Nanobody designs against the Mth938-like domain-containing protein

The target was the Mth938-like domain-containing protein from Pseudomonadota.

Target sequence: MGMQITQHKPDTPFVIRGYDERSVRLPERELTASFILSAEQLIEDWPPRQVTDLTLDSLAPVFERQPEVVILATGARAIFPRAQLRAEFGSRGIGLEVMAIGAACRTFNVLVSEGRRAVIAVLFP

Starting nanobody, numbered sequentially along the chain: QVQLQESGGGLVQAGGSLRLSCAASGNIDDIFITGWYRQAPGKERELVASIIEIGLAKYADSVKGRFTISRDNAKNTVYLQMNSLKPEDTAVYYCAAGDDGLGGSLRLSESGVKYWGQGTQVTVSS

Computed backbone of the complex, before any changes:
Amino acid sequence: MGMQITQHKPDTPFVIRGYDERSVRLPERELTASFILSAEQLIEDWPPRQVTDLTLDSLAPVFERQPEVVILATGARAIFPRAQLRAEFGSRGIGLEVMAIGAACRTFNVLVSEGRRAVIAVLFP
Amino acid sequence: QVQLQESGGGLVQAGGSLRLSCAASGNIDDIFITGWYRQAPGKERELVASIIEIGLAKYADSVKGRFTISRDNAKNTVYLQMNSLKPEDTAVYYCAAGDDGLGGSLRLSESGVKYWGQGTQVTVSS
């Protein structure tokens, strides 16, 4: 199955309603596979399942959003991507913050509420 | 349980500077927003500044441009740099920490505070 893209209407941005080790809840749906989310767009069934799966190709949907900052949720604790991938964010002027899922979800909602161009990328096994 | 240990208060002349520190220990995952409240004699406590892990911060209008909140995540410590101090900044300053859940707010409301520091006195003389 390929990635699924859902666009949100401008007046009703995506916000996170709940989370646990295995899922994230949005209004009217629950996500149990890796995904990429901004205020306007949800990309489901994102192929990477752990940090070591990440590649420039798999990160292309993140970069296409042209975010100010990306919050990468790596599960129960922060697990940083290798240096060459971190450098790709820097070369594009994109901040990268790596966090456990709870902090990531709370941080994303703050950034959306402050009107910042943020993407959260969540890895689920 | 989270413990908040404050330091850095004191007496300073108007126009001077002070830096407050708040070191957090214990179950750090129990908090998301850390900030500073102050209470002057005869006044209600007011939020001065707040900050989250990624460094995004909010300030009361009365301190914007003069105070800077920052954090060192490796030390779990939040700082308040107070410049251009005025006599009306005289107050007890309290470190405060809490978790508003998924509400998306940078302002730590008094009802959302889970942990308070002991307070440190700042006195600004003319």

All structures and binding effects described here were predicted by computation, and none was measured experimentally.

The first design made the nanobody mutation I52->F in CDR2, and predicted affinity decreased sharply. I52 had rested against the target's helical residue V110, whereas the mutant could not be placed reliably on the target. The aromatic ring may have been too large for that space.

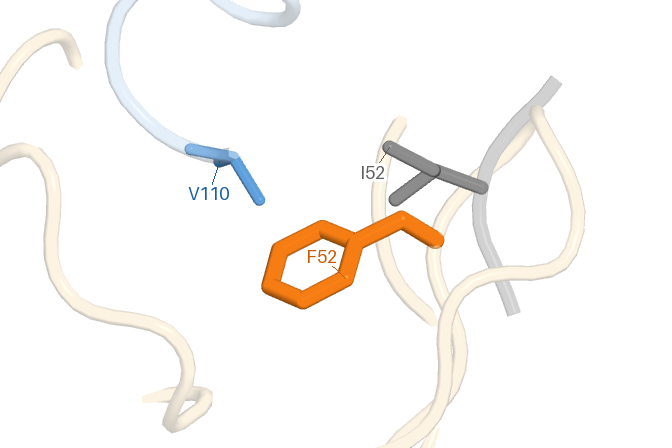
I52->F beside target V110, with the old side chain in gray, the new one in orange and the target in blue. These views use one predicted model apiece and draw its polar contacts as dashes; the text follows the consensus of the predictions, so the two can differ.

With S111->K in CDR3, predicted affinity was essentially unchanged. Neither serine nor lysine made lasting contact with the target, and the starting nanobody remained the running best.

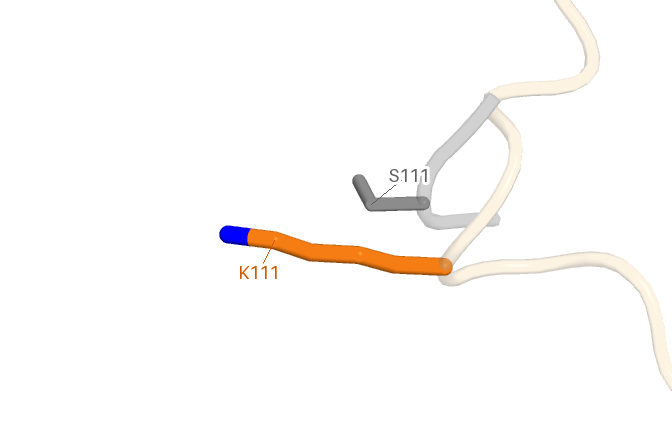
S111->K, with no target residue close enough to be drawn.

G112->K, also in CDR3, was computed to be favorable and became the running best. Neither residue engaged the target steadily, although binder L56 gained contact with target E114. Any effect was presumably indirect, and the contacts did not establish its cause.

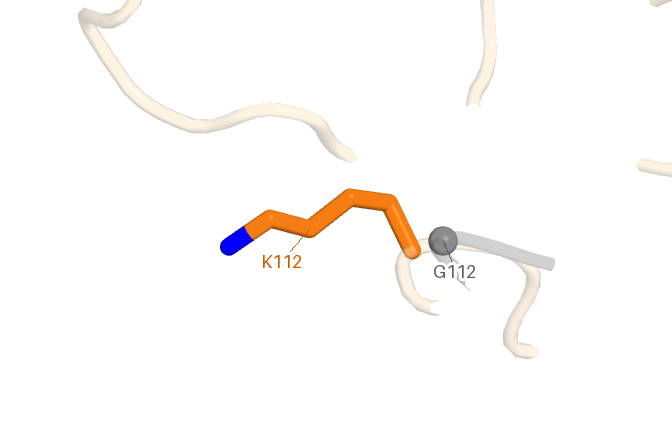
G112->K, with no target residue within drawing range.

Combining F32->W in CDR1 with D99->N in CDR3 lowered predicted affinity. Tryptophan kept the phenylalanine's contacts with target R106, T107 and V110, reached A103 and hydrogen-bonded to T107. The neutral asparagine still touched target R106 but lacked the aspartate's salt bridge. Binder I52 also lost target V110, and binder L56 and L106 lost target E114. These losses may have outweighed the gains, though neither mutation was tested alone.

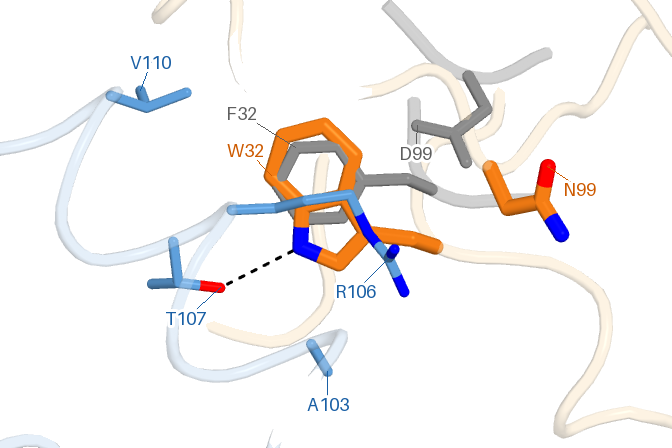
F32->W and D99->N with target A103, R106, T107 and V110.

Predicted affinity was much lower with L102->P in CDR3. The leucine had nestled among target I16, R17, G18, Y19, C105 and R106, between a strand and a helix, while its backbone hydrogen-bonded to target N109. Proline retained only the R17 contact, probably because its short, constrained ring could neither fill the site nor preserve the backbone geometry.

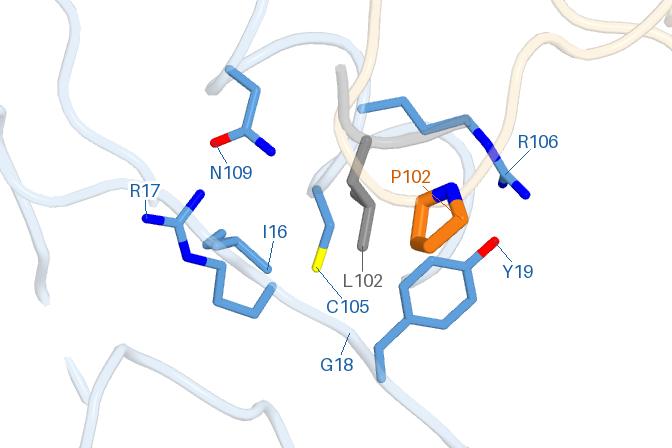
L102->P with target I16 through Y19, C105, R106 and N109.

The mutation F32->L was computed to be unfavorable. Where phenylalanine had spanned target R106, T107 and V110, leucine reached only R106. Covering this helical surface appeared to take the breadth of a ring as well as hydrophobicity.

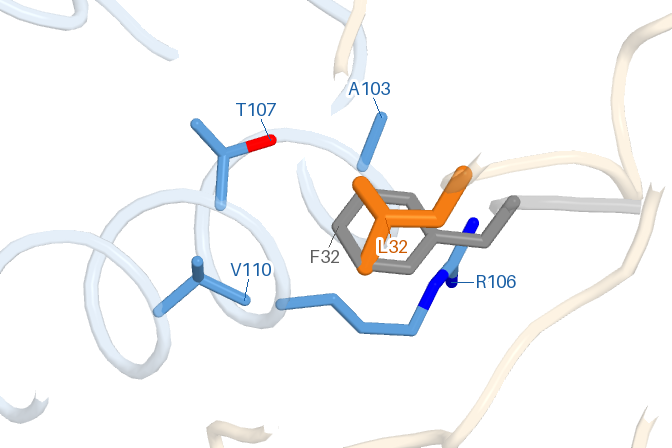
F32->L with target A103, R106, T107 and V110.

The next design paired I54->V in CDR2 with G104->P in CDR3, and predicted affinity decreased greatly. Valine, one carbon smaller, kept target E97 and T107 but no longer reached the hydrophobic L111. Proline preserved the glycine's backbone hydrogen bond to target S113 and also pressed against that residue. Either lost packing or a constrained loop could have been responsible.

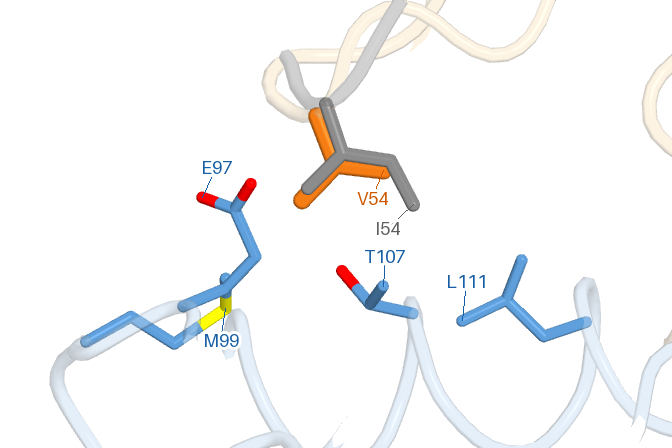
I54->V with target E97, M99, T107 and L111.

Together, G101->Y and L102->S were computed to be strongly unfavorable. Binder G101 had only grazed target R106, while binder L102 had filled the site between strand and helix. No dependable binding arrangement emerged for the mutant. Replacing the leucine with a small polar residue was a plausible cause, but this design did not separate the two mutations.

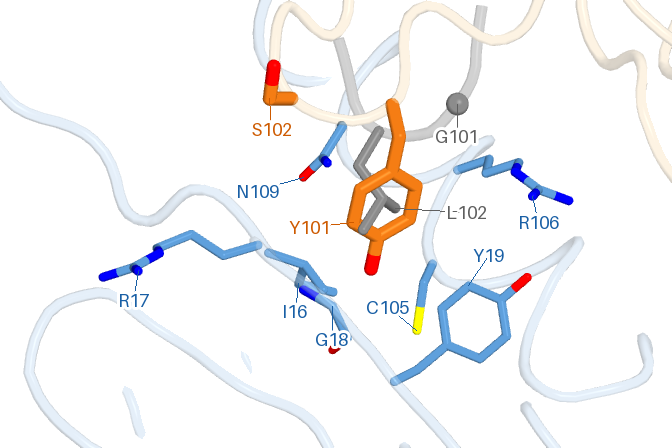
G101->Y and L102->S with target I16 through Y19, C105, R106 and N109.

L106->A in CDR3 left predicted affinity about the same. Leucine had lain against target V110 and E114, whereas alanine merely brushed V110. Binder L56 picked up contact with V110, which may have compensated. The running best still carried only G112->K.

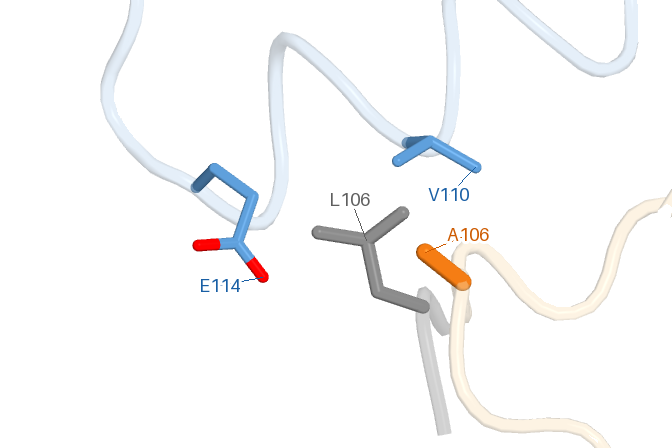
L106->A with target V110 and E114.

Predicted affinity decreased when I52->L was combined with R107->G in CDR3. Leucine touched target V110 as isoleucine had, and binder position 107 had no persistent partner on the target before or after. Binder D99 gained packing against target R106, while binder L56 lost target E114. These shifts gave no clear explanation, though side-chain shape or added loop flexibility might have mattered.

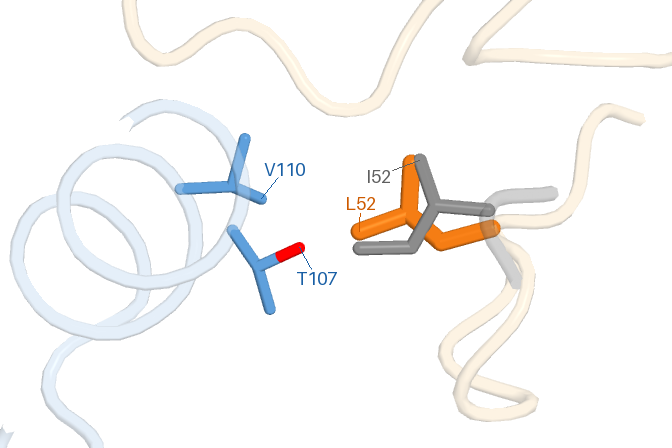
I52->L with target T107 and V110.

G104->T gave a much lower predicted affinity. Threonine kept the backbone hydrogen bond to target S113 and added packing there, and binder D99 gained packing against target R106. However, binder I52 lost target V110. A side chain at position 104 may have displaced the nanobody or disfavored a backbone shape available to glycine.

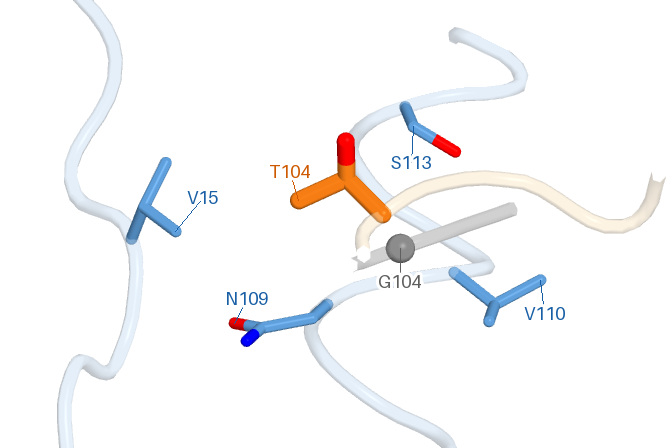
G104->T with target V15, N109, V110 and S113.

In CDR2, L56->P was computed to be unfavorable. The residue exchanged its contact with target E114 for one with target L111, and binder D99 added packing against target R106. Proline's restricted backbone may have suited the loop poorly, although the contacts alone did not settle this.

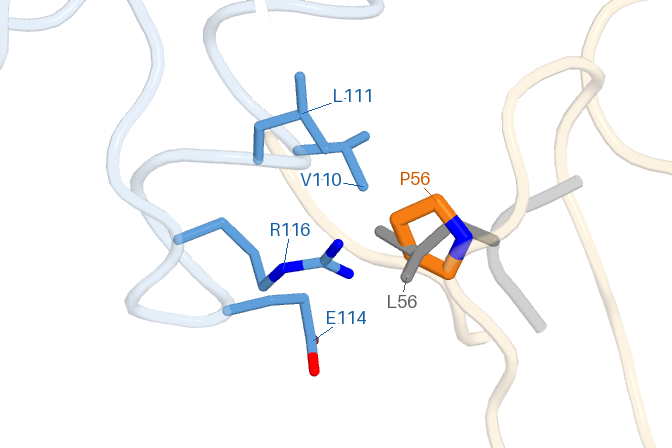
L56->P with target V110, L111, E114 and R116.

With L102->N, predicted affinity decreased steeply. Asparagine retained the backbone hydrogen bond to target N109 and formed another to the backbone of target R17, but the leucine's extensive packing disappeared. Since the two side chains are similar in size, this suggested that a polar bond could not replace nonpolar burial here.

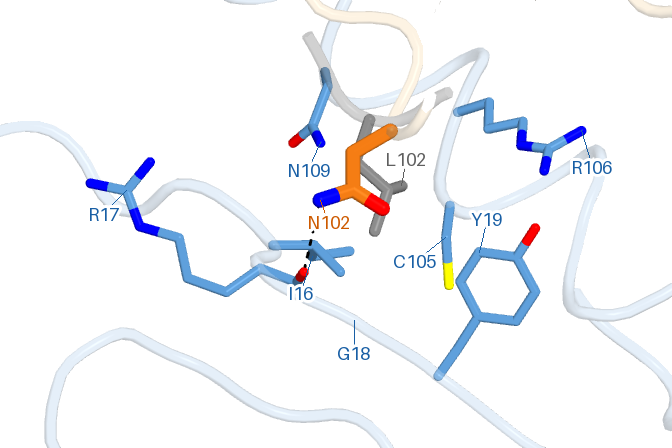
L102->N with target I16 through Y19, C105, R106 and N109.

G101->W was computed to be highly unfavorable. Unlike glycine, tryptophan lay against target I16, Y19, R106 and N109, and binder L106 gained a backbone hydrogen bond to target E114. Meanwhile, binder D99 lost its salt bridge to target R106, and binder L102 lost target I16 and G18. The bulky indole seemed to make its contacts at its neighbors' expense.

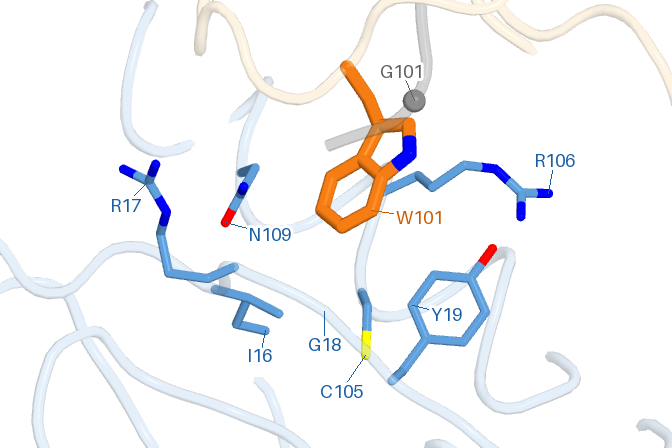
G101->W with target I16 through Y19, C105, R106 and N109.

Pairing K58->Y in CDR2 with G101->Y increased predicted affinity, and both joined G112->K in the running best. Binder K58 had formed a salt bridge with target E114, whereas Y58 had no stable target contact. Binder Y101 settled against target Y19 and R106, and binder D99 added packing against R106. Tyrosine at 101 apparently fitted without the disruption caused by tryptophan, but the gain could not be assigned to either mutation alone.

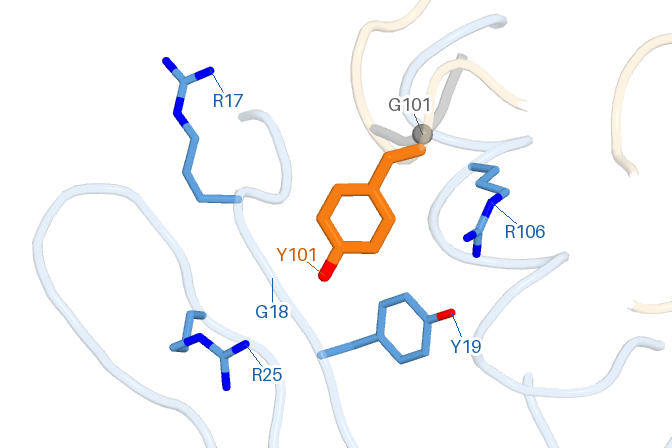
G101->Y with target R17, G18, Y19, R25 and R106.

Predicted affinity was higher with E53->N in CDR2, which was carried into the running best. Glutamate had found no steady partner on the target, while asparagine hydrogen-bonded to target T107. The shorter, neutral amide probably matched the position of the threonine better.

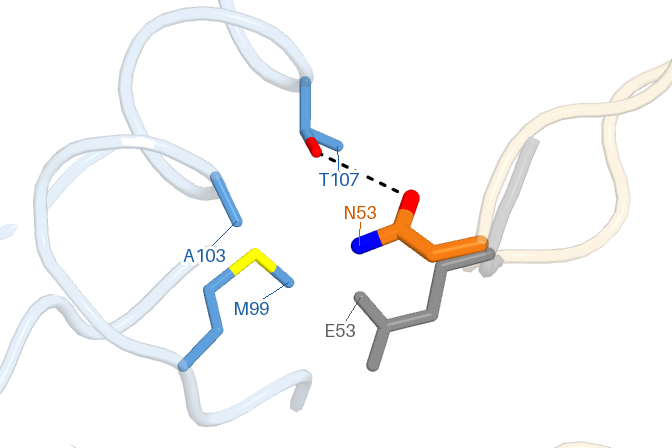
E53->N with target M99, A103 and T107.

A design with Y101->D and G104->P had far lower predicted affinity than the running best. Aspartate gave up the tyrosine's contact with target Y19 and scarcely reached target R106, against which binder D99 also lost packing. Proline kept the backbone hydrogen bond to target S113 and leaned on N109 and S113. The result was consistent with the other replacements of G104, although losing the aromatic ring could also have contributed.

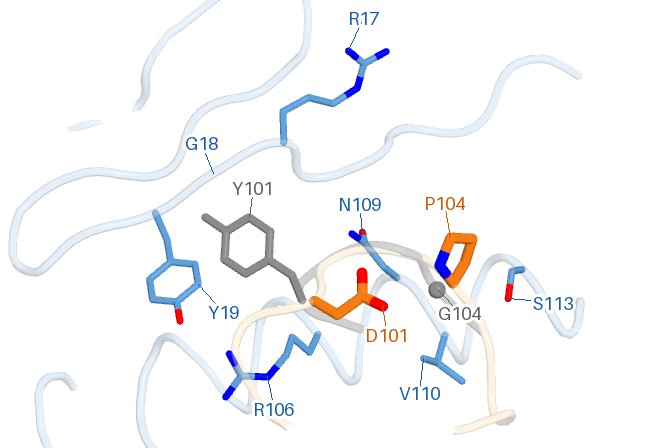
Y101->D and G104->P with target residues including Y19, R106, N109 and S113.

The best design overall carried E53->N, K58->Y, G101->Y and G112->K. Its predicted affinity was much higher than that of the starting nanobody, and its interface was modelled with confidence.

Its sequence was: QVQLQESGGGLVQAGGSLRLSCAASGNIDDIFITGWYRQAPGKERELVASIINIGLAYYADSVKGRFTISRDNAKNTVYLQMNSLKPEDTAVYYCAAGDDYLGGSLRLSESKVKYWGQGTQVTVSS

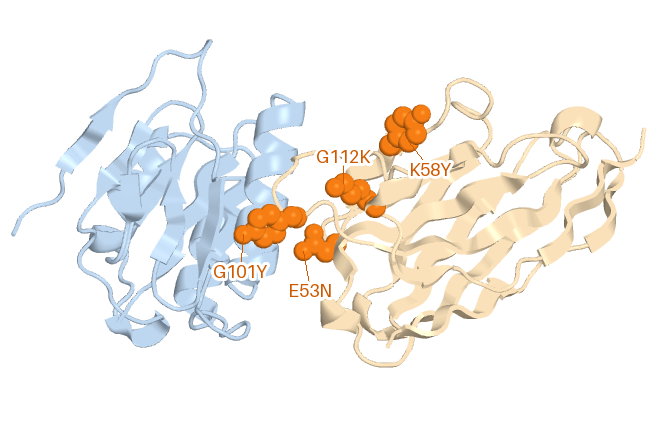
The whole final complex, with the target in pale blue, the nanobody in pale orange and the side chains that differ from the start as orange spheres.

The predictions favored a binder that covered the target's helical face from R106 to E114 and the neighboring strand around Y19. In CDR3, this meant a hydrophobic leucine at 102 between strand and helix, glycine at 104 with its backbone bonded to target S113, and probably an acidic residue at 99 paired with target R106. Along the helix, they favored phenylalanine at binder position 32, isoleucines at 52 and 54, and asparagine at 53 to hydrogen-bond with target T107. Tyrosines at binder positions 58 and 101 were favorable as a pair, as was lysine at 112 on its own, although only Y101 steadily touched the target. Binder positions 106 and 111 tolerated the replacements tried.

The predictions argued against polar residues or proline at binder position 102, threonine or proline at 104, a smaller side chain at 32, proline at 56, and bulk such as phenylalanine at 52 or tryptophan at 101. New contacts tended not to raise predicted affinity when they cost the existing hydrophobic packing or the salt bridge to target R106.